User: A tryptophan, next to a phenylalanine in a loop, stands out at this site on the target, a semialdehyde dehydrogenase NAD-binding domain-containing protein from Oomycota.

The target sequence is: MADYIAIVVGGTGSVGRELIKLLAISTRCKKVVALSRRPIEPSSFATVFPGLPETEASKVLVHVVDFDNLKDEDFAMHHADACFCCLGTTRADAGSAEAFMKVDLHYVSKTAELSKAAGIPYFGLLTASNANKGSWFLYPRTKGLAQEAVANLNFIRTGFFQPGLLRRGDLARSVERWASYVLKSVSVCAVAKAMLANYESTPSTGLTVVSMADILAFDQTSN

The starting minibinder, 65 residues long, is: MSDDEERILHFREPLVHGDEVEDVRDEFREQLRERYGDGYEVDTNVFVNEDGELNVKARVRPRRR

Predicted structure:
């Protein structure tokens, strides 16, 4: 059975933390490198990565980086087989359009460029179902531009994961307060499962788009 | 503008995490102001339909001089 090393960027976000857990639990993954803006003490892993077993925690290595000054060695030194990019914010959370684009376009693009330069053959990008580089609207346009930047690097394998509405507990209740009907959503766990499954499946070359409909298949048990 | 009459704009996209109707409506009005300027009246409607799609609509017509 082939053993691989994975880099995860955005690993403290809702999807990223689930993906790190799943990678650590996977019998095929021998090491997960979390590139993080801030240090994460191993003693806090149970809080930061809920459900990560103590026995698998030693697979998780935290590598602290400055996203404004990413270096070739930040990616090359790990000899990784895959990079998963779960970076993402919103205009509201980032505080401005400029701050949002810095994370969701600039940091994503730079992460992909350095992953390619390091010879990493797989790049998985968490994006959105409304991604559209021609959009009038900042959020879908930025997601579309990030997809284009990654696609143009021509990794041996590229995965775009395009969820729609994410279930994070309080978000579902907020949307229900405004709507008179139940809206389709997908759990953050289902998104992480789709990302892992795409990589661990029999490899094919090129770009794969994993749609909201595809991701929903990982959420069929409602649990 | 090639037409002096009412123009209807309608964007329909999947609803994604982070969408807020108020924020989308505000951004839409900014875009309409940039594209059409003060010479036009704009009525906007932003809502989520029963299929879970975000609908962004506008009726744009020339202002009376």
């Amino acid at each position: 059975m082939a053993d691989y090393i994975a880099i995860v960027v955005g690993g403290t976000g809702s999807v990223g933390r689930e993906l790190i857990k799943l990678l650590a639990i996977s019998t095929r993954c021998k090491k997960v490198v979390a590139l993080s803006r801030r240090p994460i003490e191993p003693s806090s892993f149970a809080t930061v990565f809920p459900g990560l077993p103590e026995t698998e925690a030693s697979k998780v290595l935290v590598h602290v980086v400055d996203f404004d000054n990413l270096k070739d060695e930040d990616f090359a030194m790990h000899h990784a087989d895959a990079c998963f990019c779960c970076l993402g914010t919103t205009r509201a959370d980032a505080g401005s359009a400029e701050a949002f684009m810095k994370v969701d376009l600039h940091y994503v693009s730079k992460t992909a460029e350095l992953s390619k330069a390091a010879g990493i053959p797989y790049f998985g990008l968490l994006t959105a179902s409304n991604a559209n580089k021609g959009s009038w609207f900042l959020y879908p346009r930025t997601k579309g531009l990030a997809q284009e930047a990654v696609a143009n690097l021509n990794f041996i394998r590229t995965g775009f994961f395009q969820p729609g509405l994410l279930r994070r507990g309080d978000l579902a209740r907020s949307v229900e307060r405004w709507a008179s009907y139940v809206l389709k959503s997908v759990s953050v766990c289902a998104v992480a499962k789709a990302m892992l499954a795409n990589y661990e499946s029999t490899p094919s070359t090129g770009l794969t788009v994993v749609s909201m409909a595809d991701i929903l298949a990982f959420d069929q048990t409602s649990n | 503008m090639s037409d002096d009459e009412e123009r209807i704009l309608h964007f329909r996209e999947p609803l994604v995490h982070g969408d807020e109707v108020e924020d989308v409506r505000d951004e839409f009005r900014e875009q309409l102001r940039e594209r059409y300027g003060d010479g036009y009246e704009v009525d906007t409607n932003v809502f989520v339909n029963e299929d879970g799609e975000l609908n962004v609509k506008a009726r744009v017509r020339p202002r009376r001089r």

How should I read the comparisons between its variants?

Model: All structures and binding effects here are computed, and none is measured. Each variant makes a substitution in the template, meaning the best design so far, and is compared with it.

User: Suppose F28I is present. Is the binder predicted to become poorer?

Model: Yes, poorer. F28, in the binder's first helix, rests against the target's W136 and F137, whereas the isoleucine variant has no reliable pose. A smaller, branched side chain probably fits those rings less well.

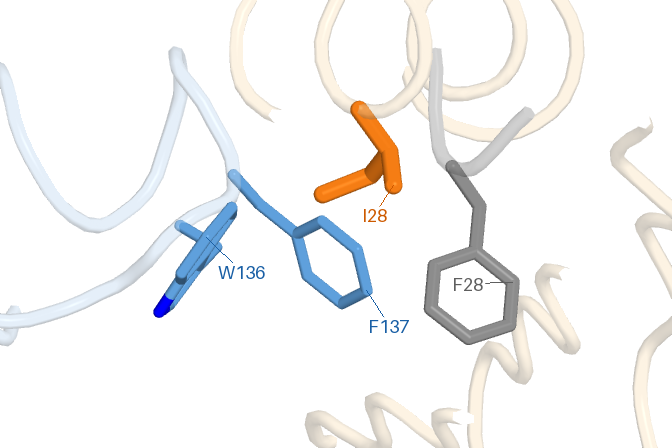
F28I is shown with the old side chain in gray, the new one in orange, and target W136 and F137 in blue. Dashes in these pictures mark polar contacts in a single prediction; the text goes by what most predictions agree on, which may be fewer bonds.

User: Say whether N49V hurts or helps predicted binding.

Model: It hurts badly. N49, on the binder's second strand, only grazes target Y181 and L183, yet the variant cannot be placed with confidence. Such faint contacts do not explain the loss.

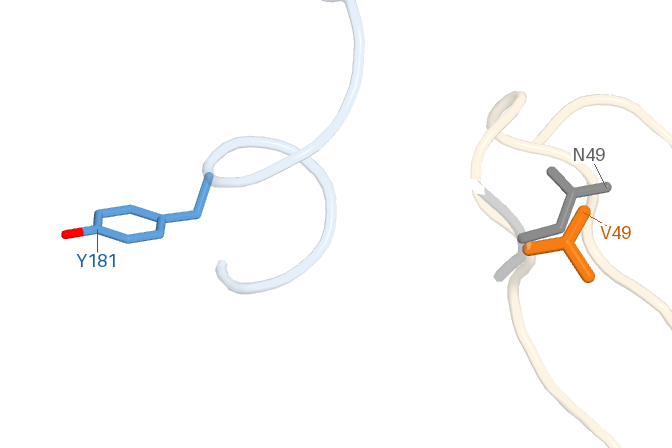
N49V is shown with target Y181.

User: Does F11S do anything to binding at all?

Model: Yes, it is predicted to weaken it greatly. F11, on the binder's first strand, lies against target W136 and F137, and with serine no dependable pose emerges. A small polar group presumably cannot replace that broad aromatic surface.

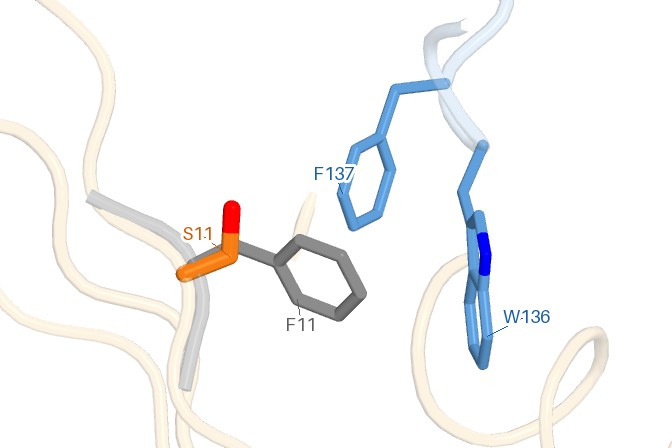
F11S is overlaid on the template's pose, with target W136 and F137.

User: Is it true that E27Q leaves binding unaffected?

Model: No, predicted binding drops sharply. E27, in the binder's first helix, touches target F137 and hydrogen-bonds to the backbone of L138; the variant's placement is uncertain. Glutamine is similar in size but neutral, which suggests that the negative charge matters.

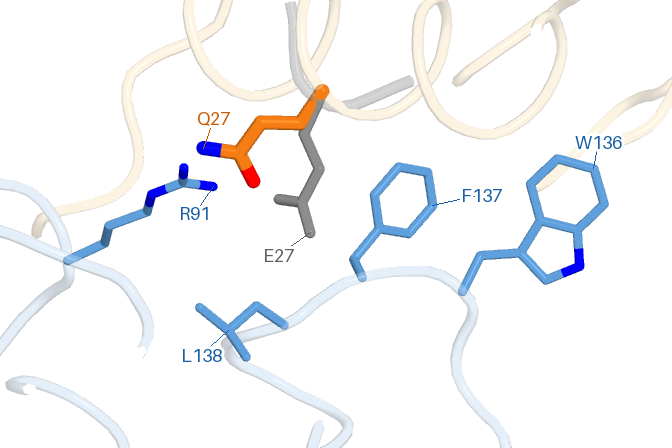
E27Q is overlaid on the template's pose, with target R91, W136, F137 and L138.

User: Would the N49Q variant bind less well than the template?

Model: Yes, less well in the prediction. The light touch of binder N49 on target Y181 and L183 gives way to no consistent contact. Elsewhere, binder H17 gains a backbone hydrogen bond to target Y139 and binder E20 a salt bridge with target R173, while binder P14 leaves target S129. These shifts offer no clear reason for the decline.

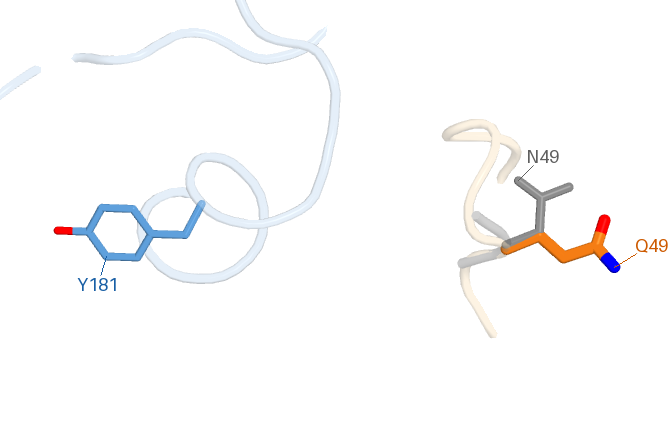
N49Q is shown with target Y181.

User: Suppose the binder carries E27F. Does it become poorer?

Model: Yes, it is predicted to be much poorer, and no trustworthy pose is found. A phenylalanine side chain cannot accept the hydrogen bond from the target's L138 backbone, and extra nonpolar surface apparently does not compensate.

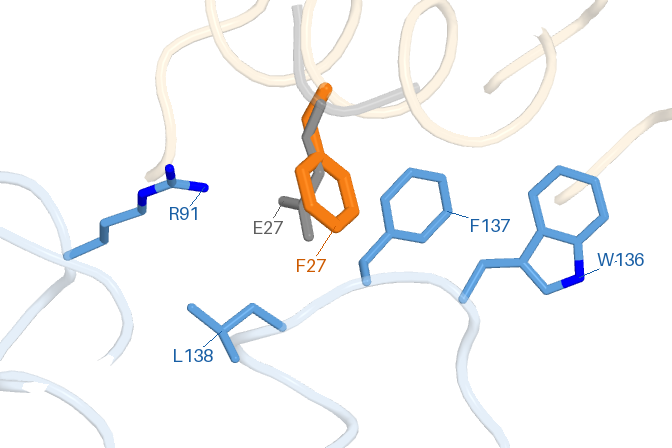
E27F is laid onto the template's pose, with target R91, W136, F137 and L138.

User: Does E27M hurt or help?

Model: It hurts predicted binding severely, leaving the pose unresolved. Methionine is flexible and could in principle reach target F137 as glutamate does. With amide, aromatic and flexible nonpolar replacements all falling far behind, the carboxylate looks like the important feature.

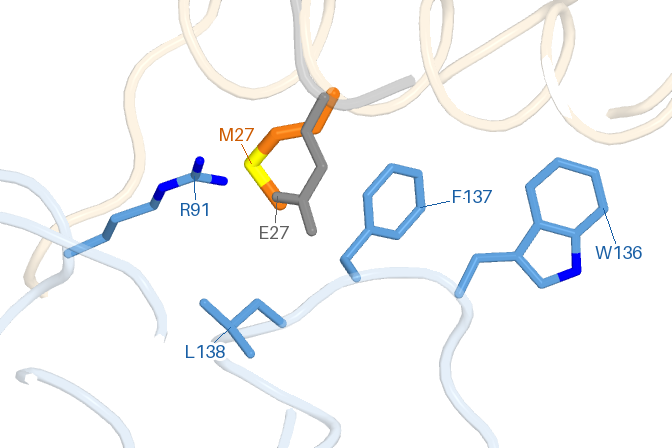
E27M is superimposed on the template's pose, with target R91, W136, F137 and L138.

User: Does V48L have any effect on binding?

Model: Yes, computed binding is far weaker. V48, on the binder's second strand, sits against target L183, and the leucine variant has no reliable placement. Both are hydrophobic, so the cause may be leucine's extra length or the loss of valine's strand-favoring branch near the backbone.

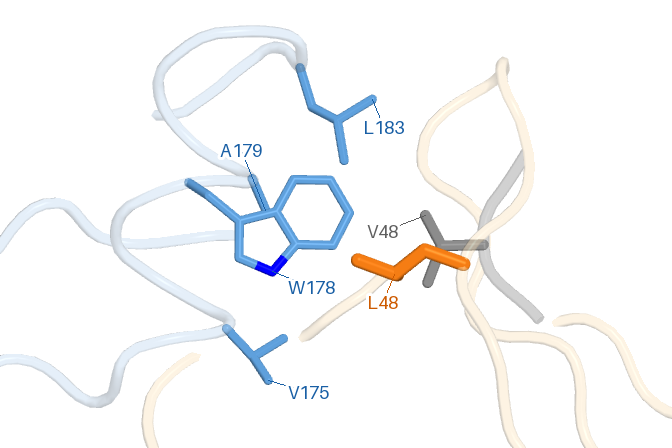
V48L is shown with target V175, W178, A179 and L183.

User: Is it true that G18P makes no difference to binding?

Model: No, predicted binding rises greatly, and this variant becomes the template. G18, at the start of the binder's first helix, only brushes target T90, whereas proline nestles against target L165. Proline adds nonpolar surface and restricts a flexible backbone, and either could account for the gain.

Other contacts shift too. Binder P14 gains a backbone hydrogen bond to target N130, and binder H17 meets target T90, giving up L166 and a backbone hydrogen bond with G164. The improvement comes despite binder L9 leaving target W136 and binder D19 approaching the like-charged target D93.

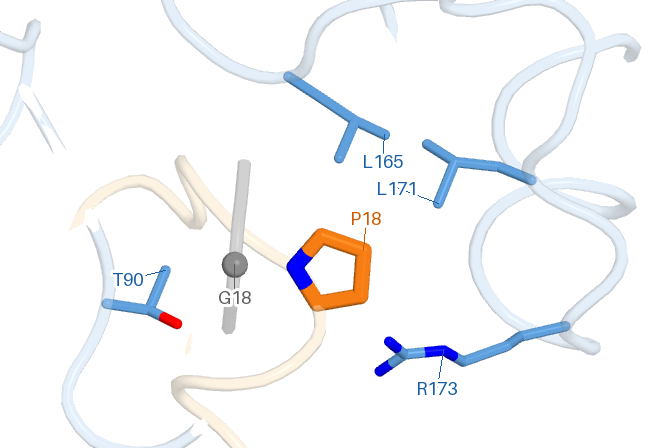
G18P is shown with target T90, L165, L171 and R173.

User: Would adding E13S make this template bind less well?

Model: No, it is expected to bind better, so the template now carries E13S/G18P. E13, on the binder's first strand, hydrogen-bonds to target S135 in the previous template. Serine just skims target N130, while binder L9 regains target W136. Perhaps a shorter, uncharged side chain lets the strand settle more comfortably.

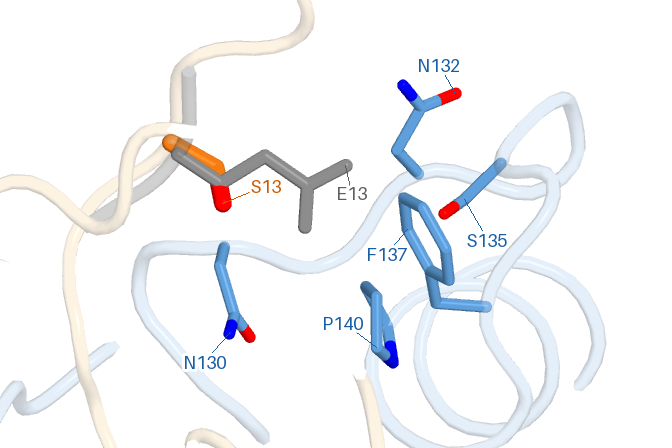
E13S is shown with target N130, N132, S135, F137 and P140.

User: Suppose V16N is added. Is the result a poorer binder?

Model: Yes, a poorer one by prediction. V16, in a binder loop, lies among target A128, N130, Y139 and G164. Asparagine keeps those neighbors and adds hydrogen bonds to target S129 and N130 and to the backbone of N130 and P163. These bonds probably fail to repay the cost of stripping water from the amide.

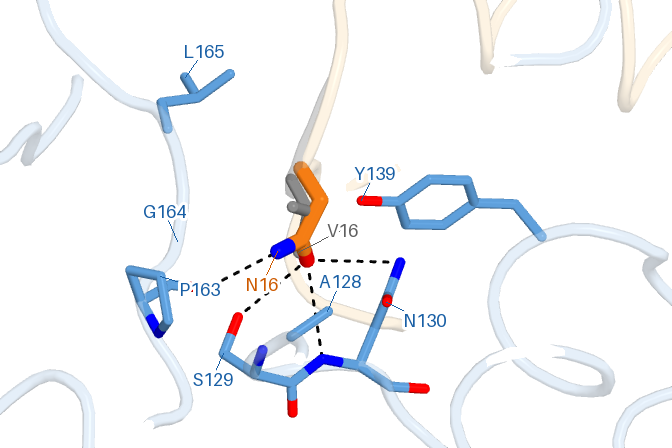
V16N is shown with target A128, S129, N130, Y139, P163 and G164.

User: Say whether P14A hurts or helps.

Model: It hurts modelled binding a great deal. P14, on the binder's first strand, fits against target S129 and N130, with a backbone hydrogen bond to the latter. The alanine variant's pose is uncertain, possibly because proline's ring both supplies contact and holds the backbone in position.

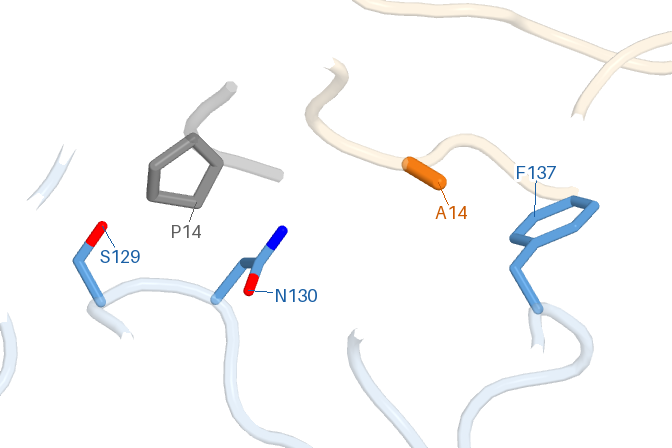
P14A is overlaid on the template's pose, with target S129, N130 and F137.

User: Does V24A change binding at all?

Model: Yes, it weakens predicted binding. V24, in the binder's first helix, presses on target F137, which alanine hardly reaches. Binder S13, H17 and D19 pick up contacts, while L9, P14 and V16 lose some. Alanine likely leaves a gap beside the target's ring.

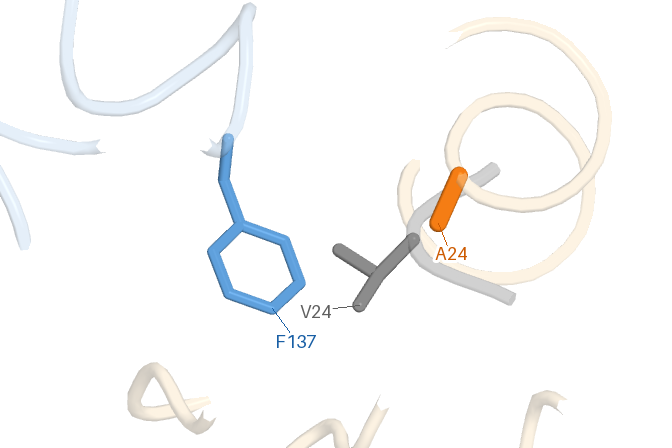
V24A is shown with target F137.

User: Is binding unaffected by V24Y?

Model: No, it is predicted to fall steeply. Tyrosine keeps target F137 and reaches P140, and binder H17 meets target Y139, but binder P14 loses its backbone hydrogen bond to target N130. The bulky ring may push the interface out of register, which suggests this spot suits something valine's size.

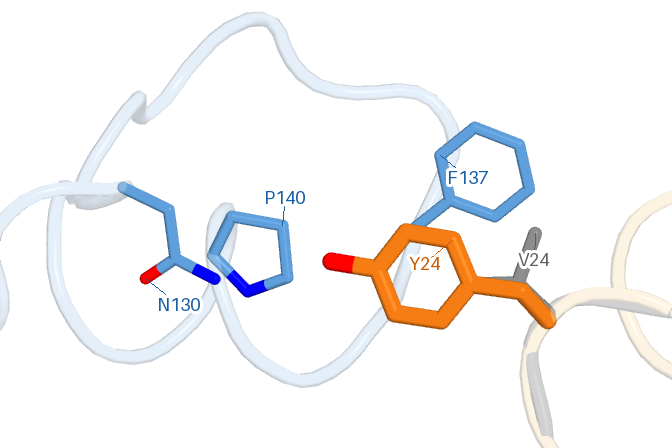
V24Y is shown with target N130, F137 and P140.

User: Would the E20V variant bind less well than the template?

Model: Yes, less well as computed. E20, in the binder's first helix, hydrogen-bonds to target N130 and leans on Y139, while valine merely grazes target T90. Binder L9 also leaves target W136, and binder P14 loses its hydrogen bond to target N130. Glutamate's reach and polar tip both seem useful here.

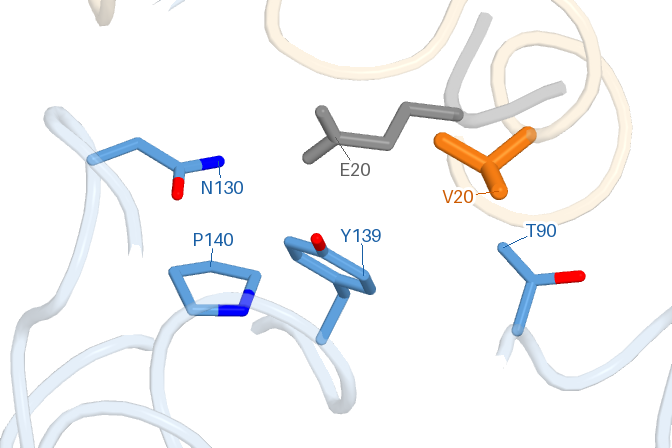
E20V is shown with target T90, N130, Y139 and P140.

User: Suppose V16D is present. Does the binder become poorer?

Model: Yes, far poorer in the prediction. Aspartate stays against target A128 and Y139 and hydrogen-bonds to the latter, but lacks valine's contacts with target N130 and G164. Burying a charge generally costs more than burying an amide, which may be why it fares worse than asparagine.

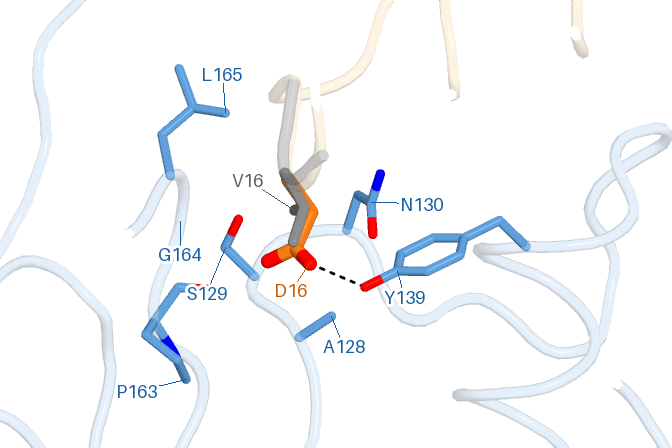
V16D is shown with target A128, N130, Y139 and G164.

User: Does F28W hurt or help binding?

Model: It is predicted to hurt greatly. Where binder F28 meets target W136 and F137, tryptophan yields no convincing pose. Since isoleucine also loses ground, the position appears to need phenylalanine's size and shape as well as a nonpolar surface.

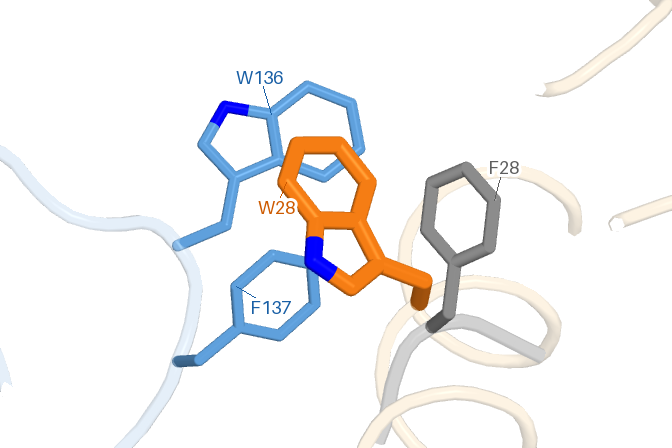
F28W is laid onto the template's pose, with target W136 and F137.

User: Which design ranks highest overall?

Model: The E13S/G18P variant does. It is predicted to bind far better than the start, and its interface is modelled with confidence.

Its sequence is: MSDDEERILHFRSPLVHPDEVEDVRDEFREQLRERYGDGYEVDTNVFVNEDGELNVKARVRPRRR

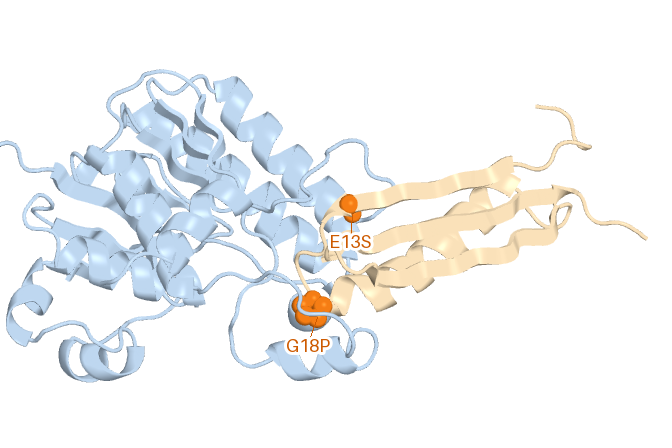
The whole final complex is shown with the target in pale blue, the binder in pale orange, and the E13S/G18P side chains as orange spheres.

User: What does this target want from a binder?

Model: The predictions favor a closely fitted, largely nonpolar surface around the target's W136 and F137. Binder phenylalanines at 11 and 28 touch both rings, and valine at 24 meets F137. Binder L9, Q31, L32, R35 and V56 complete that surface, though no variant tests them.

Along the binder's first strand and loop and into its helix, they favor serine over glutamate at 13, proline at 14 against target S129 and N130, nonpolar valine at 16, and proline at 18 against target L165. They also favor glutamate at binder positions 20 and 27. In the final model, the first hydrogen-bonds to target N130, and the second bonds to the target's L138 backbone and forms a salt bridge with its R91. On the binder's second strand, V48 against target L183 is best kept, as is binder N49, for unclear reasons.

The predictions argue against putting a polar or charged group at binder position 16, removing either of those carboxylates, or resizing the fitted side chains at 11, 14, 24, 28 and 48. As V16N and V24Y show, added hydrogen bonds or contacts need not improve predicted binding.